# Side-chain replacements in a minibinder against dUTP diphosphatase

The starting design was a 68-residue minibinder that laid one strand alongside a strand of dUTP diphosphatase and rested a helix on the neighboring surface.

Target sequence: MTILPIKKLSEKAILPTRANPTDSGLDLYVAEDTTIPAHSTVVVPTHIAIDLAYGYEAQVRPRLGNSLKTKLRVALGTIDHTYNKEIGIITDNIGNEDITVKAKTRLAQLVVTPVMLPEPTEVQEFDEESERGAYGSTGE

Starting binder: QPPQFILNFENANESTAELRQALAEQLLEMLEEGASEEEMREAVREFAEANGPEIGAKIRLRFPDADQ

Predicted structure:
């Protein structure tokens, strides 16, 4: 079974959880009560860091239920393999009232996915279709 | 603990969401790389300039004190 090493950076941290075994995302928990003023964007703390294997990335994604029920909007964030600092949840309040996210709230989700890291290489031409042999071209 | 910074956008709504998120992501990256408050304020000014004076006039960056 593949594991995701997770470090709790304080006693307030909660290990991300997968509600159903086949869900693509792990729930990310808020570590501290965080007030997000009206019309403002803040970074909400999780007090966790992860250690991704080479060839993987993680994405912080919104949870649909939160977006439907509140004026909070979580920004999509990409976590590279070498990123070992605290995972922050960039959260936007598009409402006219301050909103406090309580500690232990599942504010976002974390999705770990394979990622290819190809070397960008300049070419002058793309190969002709017949050179690839995929279509059995007559070339003439 | 209070947030490390608060990015306020006057009359924020869905139409400016991508701008707010992009700026917030830039500021978080700068903070993690050790940028000073003045460097972060300069980034906001540059962002405002790139997006026009009406947008720039709506943006405020604050660094709150820690909760007591």
């Amino acid at each position: 079974m593949t594991i995701l090493p997770i470090k709790k950076l304080s006693e307030k941290a909660i290990l991300p959880t997968r509600a159903n075994p086949t869900d693509s995302g792990l729930d990310l928990y808020v570590a501290e009560d965080t007030t997000i003023p009206a019309h403002s964007t803040v970074v909400v703390p999780t007090h966790i860091a992860i250690d991704l294997a080479y060839g993987y990335e993680a994405q912080v994604r919104p949870r649909l239920g939160n977006s439907l029920k509140t004026k909070l909007r979580v920004a999509l964030g990409t976590i590279d393999h070498t990123y070992n600092k605290e995972i922050g949840i960039i959260t936007d309040n598009i409402g006219n009232e301050d909103i406090t996210v309580k500690a232990k709230t599942r504010l976002a989700q974390l999705v770990v996915t394979p990622v290819m890291l190809p070397e960008p290489t300049e070419v002058q031409e793309f190969d002709e279709e017949s050179e690839r042999g995929a279509y059995g071209s007559t070339g003439e | 603990q209070p947030p490390q910074f608060i990015l306020n956008f006057e009359n924020a709504n869905e139409s400016t969401a991508e701008l707010r998120q992009a700026l917030a992501e830039q500021l978080l990256e700068m903070l993690e790389e050790g940028a000073s408050e003045e460097e972060m304020r300069e980034a906001v000014r540059e962002f405002a300039e790139a997006n026009g004076p009406e947008i720039g006039a709506k943006i405020r960056l604050r660094f709150p004190d820690a909760d007591q």

All structures and binding changes here came from computer prediction, with nothing measured at the bench.

The binder's L7 and F9 made backbone hydrogen bonds with target T41 and H39, while I6 lay against target P37 and V42. On its first helix, A24, E25 and L28 covered a patch formed by target T41, V43 and I90. Two salt bridges joined binder E14 to target R73 and binder R20 to target D92.

Every replacement below was in the binder. Each variant was compared with the reference, the best design up to that point.

## Q21V+A24M

Q21V+A24M was predicted to be deleterious. V21 still touched target A75, and M24 reached beyond target T41 to V42 and I90. However, binder F5 came away from target V43, and binder E25 from target I90. The longer methionine may have gained its contacts by displacing its neighbors.

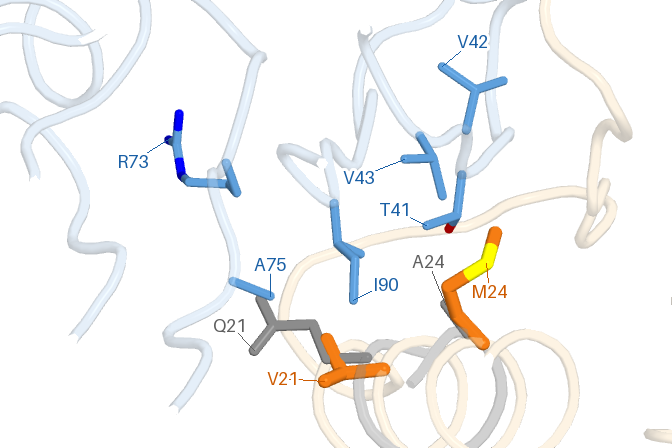
A24M and Q21V near target T41, V43, A75 and I90, with old side chains in gray, new ones in orange and target residues in blue. These views use one predicted model apiece and draw its polar contacts as dashes; the text counts only contacts that most of the models share.

## E32D+E37R

With E32D+E37R, the modelled interface deteriorated. Binder D32 kept the hydrogen bonds to target Y83 and K85 but no longer packed against Y83, plausibly because aspartate is one carbon shorter. Position 37, on the second helix, had no consistent target contact in either form.

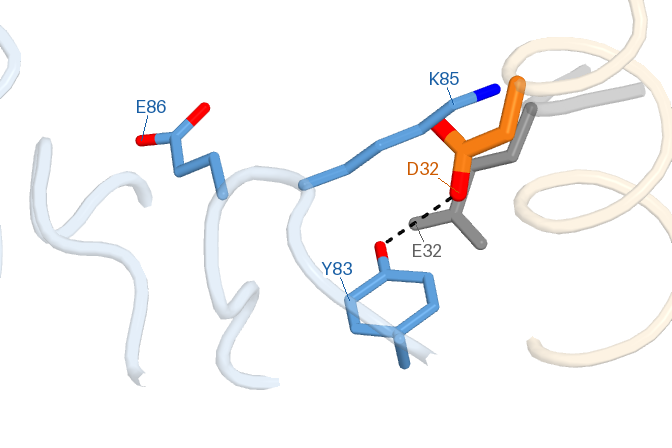
E32D beside target Y83, K85 and E86.

## A12V+R20F

The predicted effect of A12V+R20F was strongly negative, leaving no reliable binding arrangement. In the reference, loop residue A12 lay against target H39 and hydrogen-bonded to it through the backbone, while R20 paired with target D92. Phenylalanine cannot form that salt bridge, and valine may have crowded the loop.

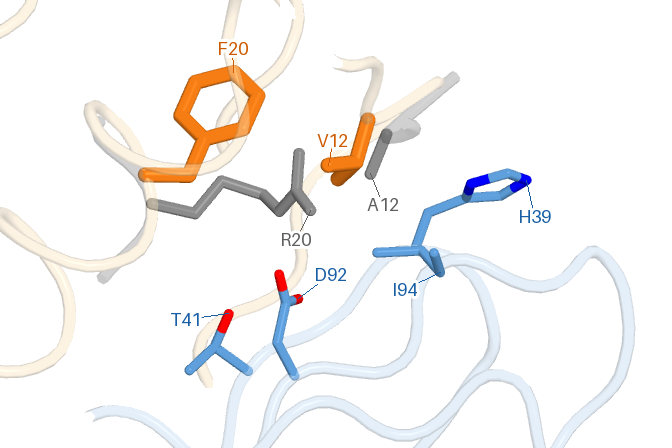
A12V and R20F overlaid on the reference pose, near target H39 and D92.

## P3G+L28N

P3G+L28N was inferior by the score. P3 had rested on target V42, whereas G3 only grazed V43, and binder Q1 lost its backbone hydrogen bond to target E32. N28 retained leucine's contact with target V43 but not with I90. Both replacements removed nonpolar surface, a likely cost on this hydrophobic patch.

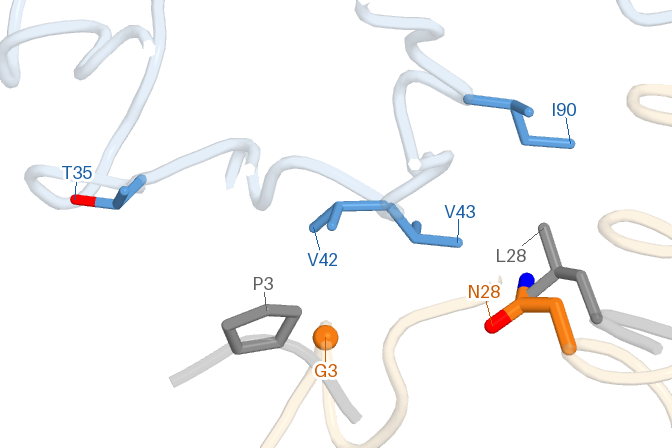
L28N and P3G near target V42, V43 and I90.

## E25M+L28P

E25M+L28P was predicted to weaken binding greatly, and the binder could not be placed with confidence. Both original residues had leaned on target I90, with L28 also covering V43. Proline disrupts a helix's backbone hydrogen bonding, making it the likelier culprit, though the two effects were not separated.

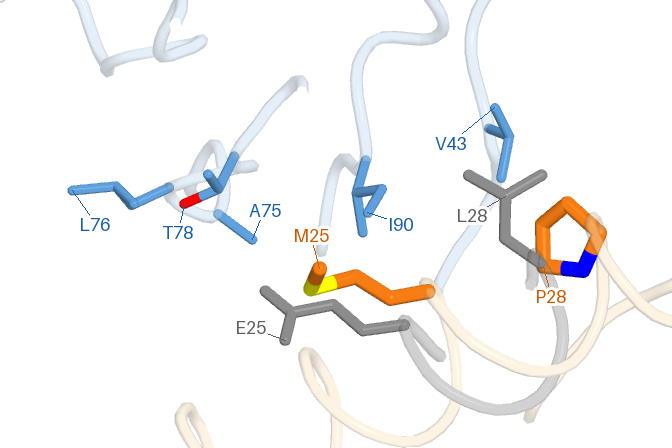
E25M and L28P near target V43, A75 and I90.

## F5I+A24H

The modelled interface deteriorated sharply with F5I+A24H, and no dependable pose emerged. F5 had covered target V43, and A24 had sat against target T41. Isoleucine offers less reach than phenylalanine, while histidine may have been too bulky for alanine's spot.

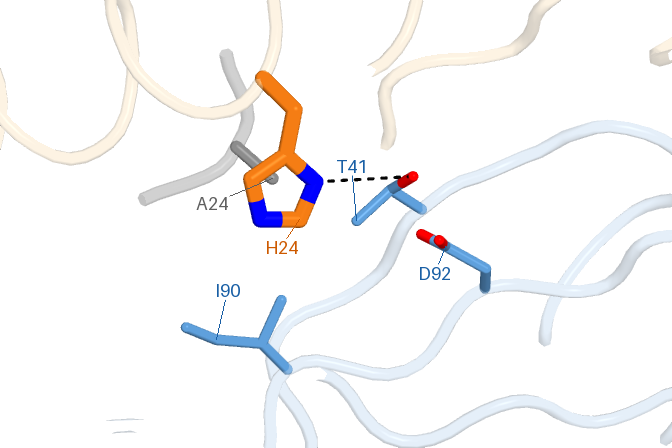
A24H beside target T41, I90 and D92.

## A12E+L28F

A12E+L28F was predicted to be highly deleterious, with the binder's position left uncertain. It put a charge where A12 had met target H39 and a rigid ring where L28 had fitted against target V43 and I90. Phenylalanine is also hydrophobic, so any penalty at 28 probably concerned size or shape.

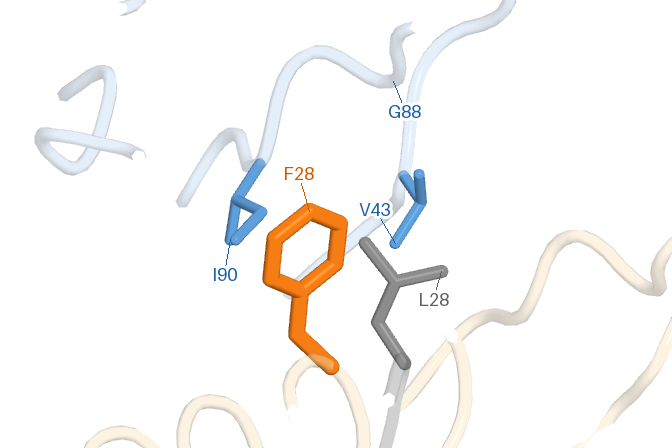
L28F near target V43, G88 and I90.

## Q21W+E42Q

Q21W+E42Q was predicted to be beneficial and became the new reference. Glutamine had packed only on target A75. Tryptophan kept that contact, extended to target D92 and hydrogen-bonded with it. Its broad ring and NH donor seem well suited to a nonpolar spot beside an acid.

Binder R20 stopped packing on target D92 but kept the salt bridge, and binder A24 left target T41. Binder Q1 traded its backbone hydrogen bond with target E32 for one with D33. Position 42 had no lasting target contact before or after, so W21 was the more plausible cause, although it was not tested alone.

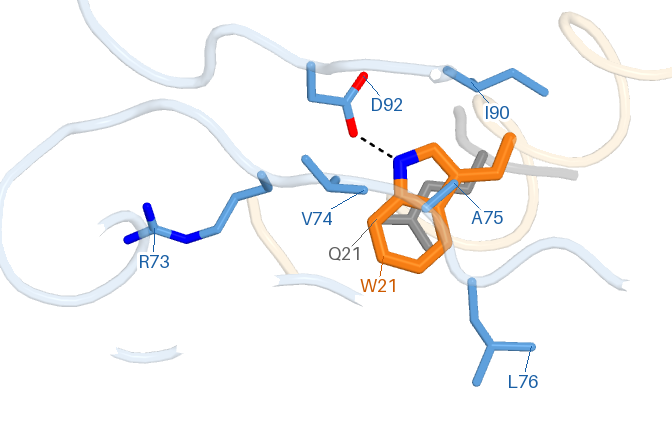
Q21W among target R73, A75, I90 and D92.

## E14A+E32Y

E14A+E32Y was far inferior by the score and yielded no trustworthy complex. Alanine removed the charge that had paired with target R73. Tyrosine replaced the glutamate that had packed and hydrogen-bonded against target Y83 and K85. Disturbing two polar anchors together may have been too much.

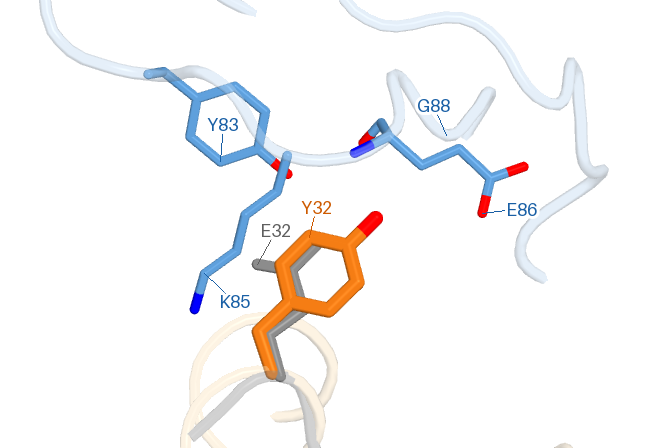
E32Y superimposed on the reference pose, beside target Y83, K85 and E86.

## P2A+F9Y

For P2A+F9Y, the predicted effect was strongly positive, and both replacements were carried into the new reference. P2 had made no stable target contact, but A2 settled against target E32, T34 and P45. Binder P3 gained target T34 and binder A24 gained target I90, while Q1 gave up its bond to target D33.

Removing proline's backbone constraint may have let the N-terminus lie closer. Y9 kept the same backbone bond to target H39 as F9, so the contacts did not reveal whether its hydroxyl contributed.

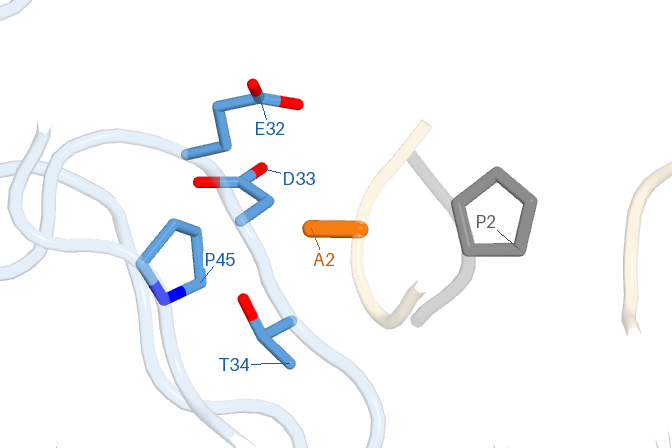
P2A beside target E32, D33, T34 and P45.

## A24G+L28I

A24G+L28I was predicted to weaken binding severely, and no convincing pose remained. In the reference, A24 touched target I90 and L28 touched target V43. Glycine removes the contacting methyl group and isoleucine branches closer to the backbone. Both also favor helices less than the residues they replaced, which may have compounded the damage.

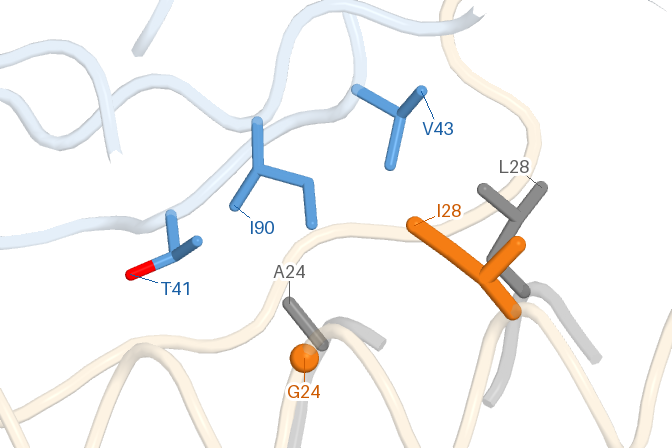
L28I and A24G near target T41, V43 and I90.

## I6G+E25R

Under I6G+E25R, the modelled interface deteriorated so much that its arrangement was unclear. Glycine erased the side chain lying on target P37 and V42 and probably loosened the binder's strand. E25 had only brushed target I90, making I6G easier to suspect, though the charge reversal could also have mattered.

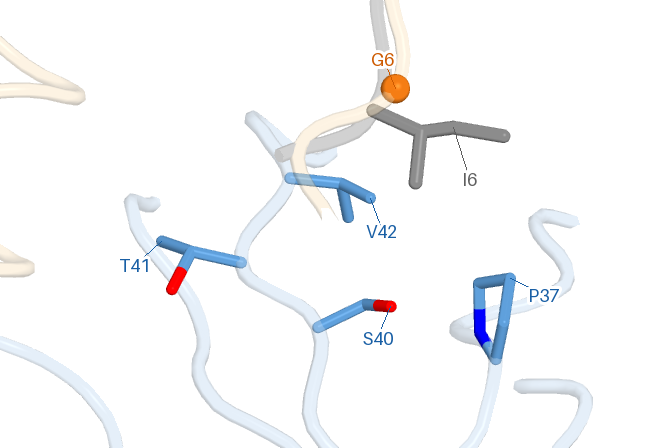
I6G placed on the reference pose, near target P37, S40, T41 and V42.

## A2V+L7F

A2V+L7F was predicted to be very deleterious and gave no reliable placement. Valine may have been too large for A2's position against target E32, T34 and P45. L7 had bound target T41 through its backbone, so any harm from phenylalanine could have been indirect, through altered packing around the strand.

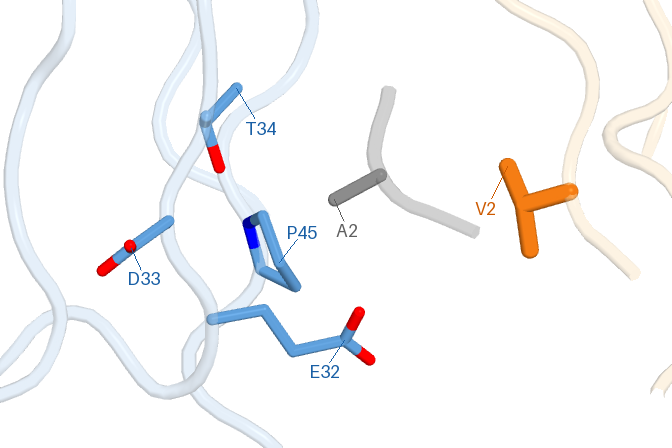
A2V overlaid on the reference pose, beside target E32, T34 and P45.

## E10M+R62H

E10M+R62H scored as greatly inferior, without a credible binding pose. Loop residue E10 had only skimmed target H39, and R62, on the binder's second strand, had scarcely reached target P37. Such marginal contacts did not explain the size of the loss.

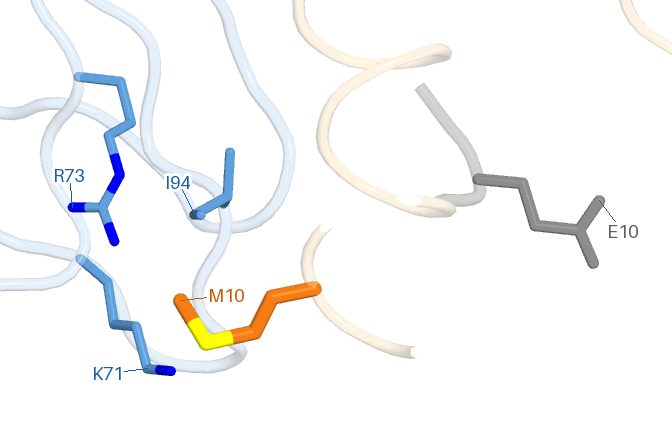
E10M superimposed on the reference pose, near target K71, R73 and I94.

## L7H+W21N

The predicted effect of L7H+W21N was heavily negative, and the binder's location became uncertain. Asparagine likely could not span target A75 and D92 as tryptophan had. Histidine, meanwhile, put a polar ring on the strand that paired with target T41, possibly unsettling it.

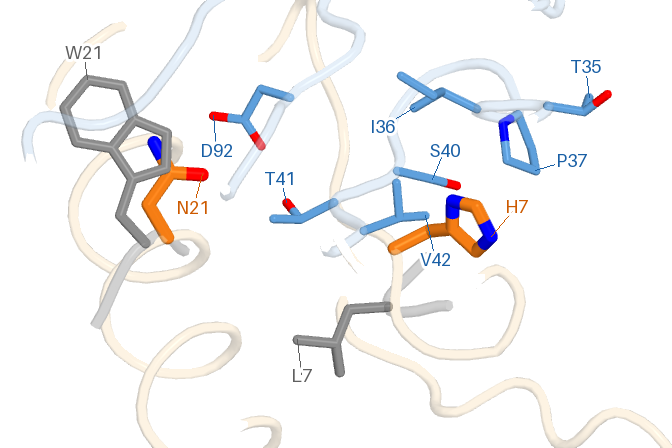
W21N and L7H placed on the reference pose, near target T41, V42 and D92.

## E10D+E25V

With E10D+E25V, the modelled interface deteriorated markedly. D10 lost glutamate's faint contact with target H39, while V25, like E25, just grazed target I90. Larger changes appeared elsewhere: binder A2 left target E32 and P45, and binder A24 left I90. Valine's poorer fit to a helix might have shifted the binder, but the local contacts offered little explanation.

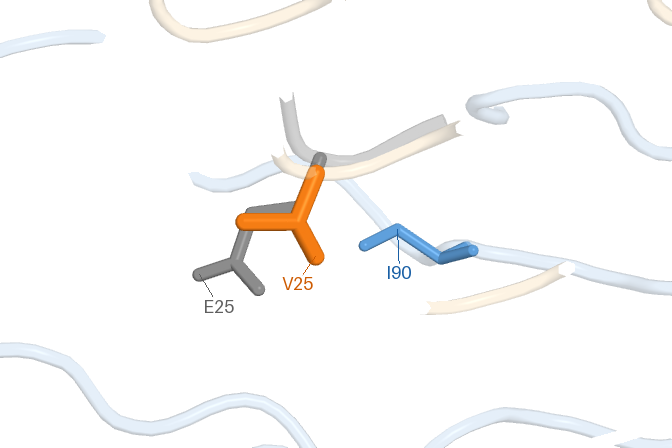
E25V beside target I90.

## R20I+E32M

R20I+E32M was predicted to weaken binding drastically, leaving no well-supported pose. Isoleucine could not keep R20's salt bridge to target D92, and methionine lacked the carboxylate of binder E32, which had hydrogen-bonded to target Y83. Hydrophobic side chains appeared to be poor substitutes at one or both sites.

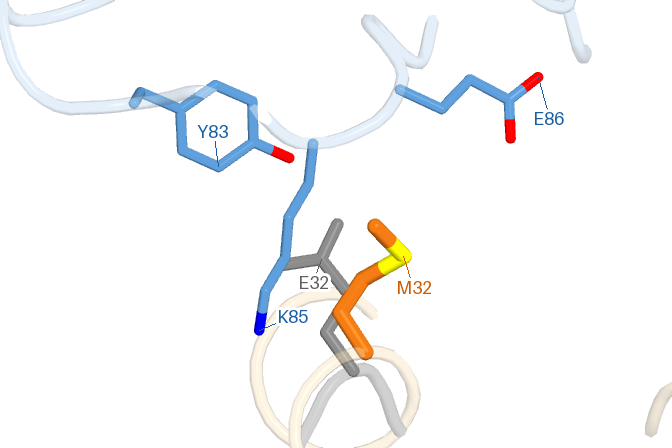
E32M overlaid on the reference pose, beside target Y83, K85 and E86.

## The resulting design

The best design overall was P2A+F9Y+Q21W+E42Q. It was far superior to the start by the score, and its interface was predicted with confidence.

Final binder: QAPQFILNYENANESTAELRWALAEQLLEMLEEGASEEEMRQAVREFAEANGPEIGAKIRLRFPDADQ

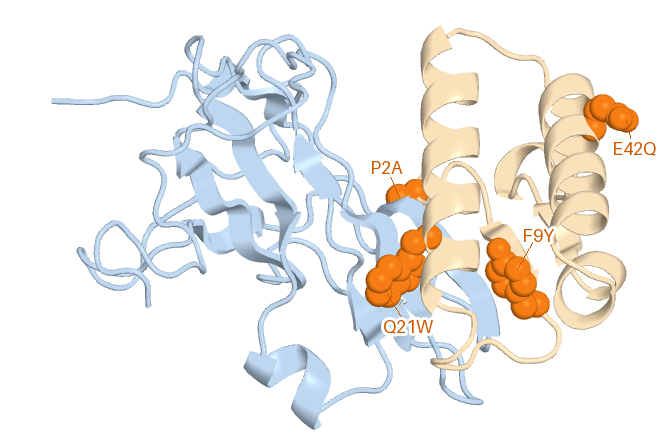
The final complex, with the target in pale blue, the binder in pale orange and side chains that differ from the start as orange spheres.

## What this target wants from a binder

Because replacements came in pairs, preferences at single positions remain inferences. The predictions favored a binder strand paired with target H39 and T41 through positions 7 and 9, with leucine at 7, tyrosine at 9 and N8 hydrogen-bonding to target A38 and S40. Ahead of it, they favored a small A2 against target T34 and P45, followed by nonpolar P3, F5 and I6 over target P37, V42 and V43.

On the binder's helix, the predictions favored tryptophan at 21 spanning target A75 and D92, alanine at 24 against I90 and leucine at 28 against V43. They also favored keeping the binder's charged anchors: E14 for target R73, R20 for D92, and a full-length glutamate at 32 for Y83 and K85.

The changes to avoid, by these predictions, were extra bulk at binder positions 12 and 24, glycine or proline in the contacting strand and helix, and hydrophobic replacements for the charged anchors. Even light contact did not make a position safe to change, since every variant that altered binder E10 or E25 had much weaker predicted binding.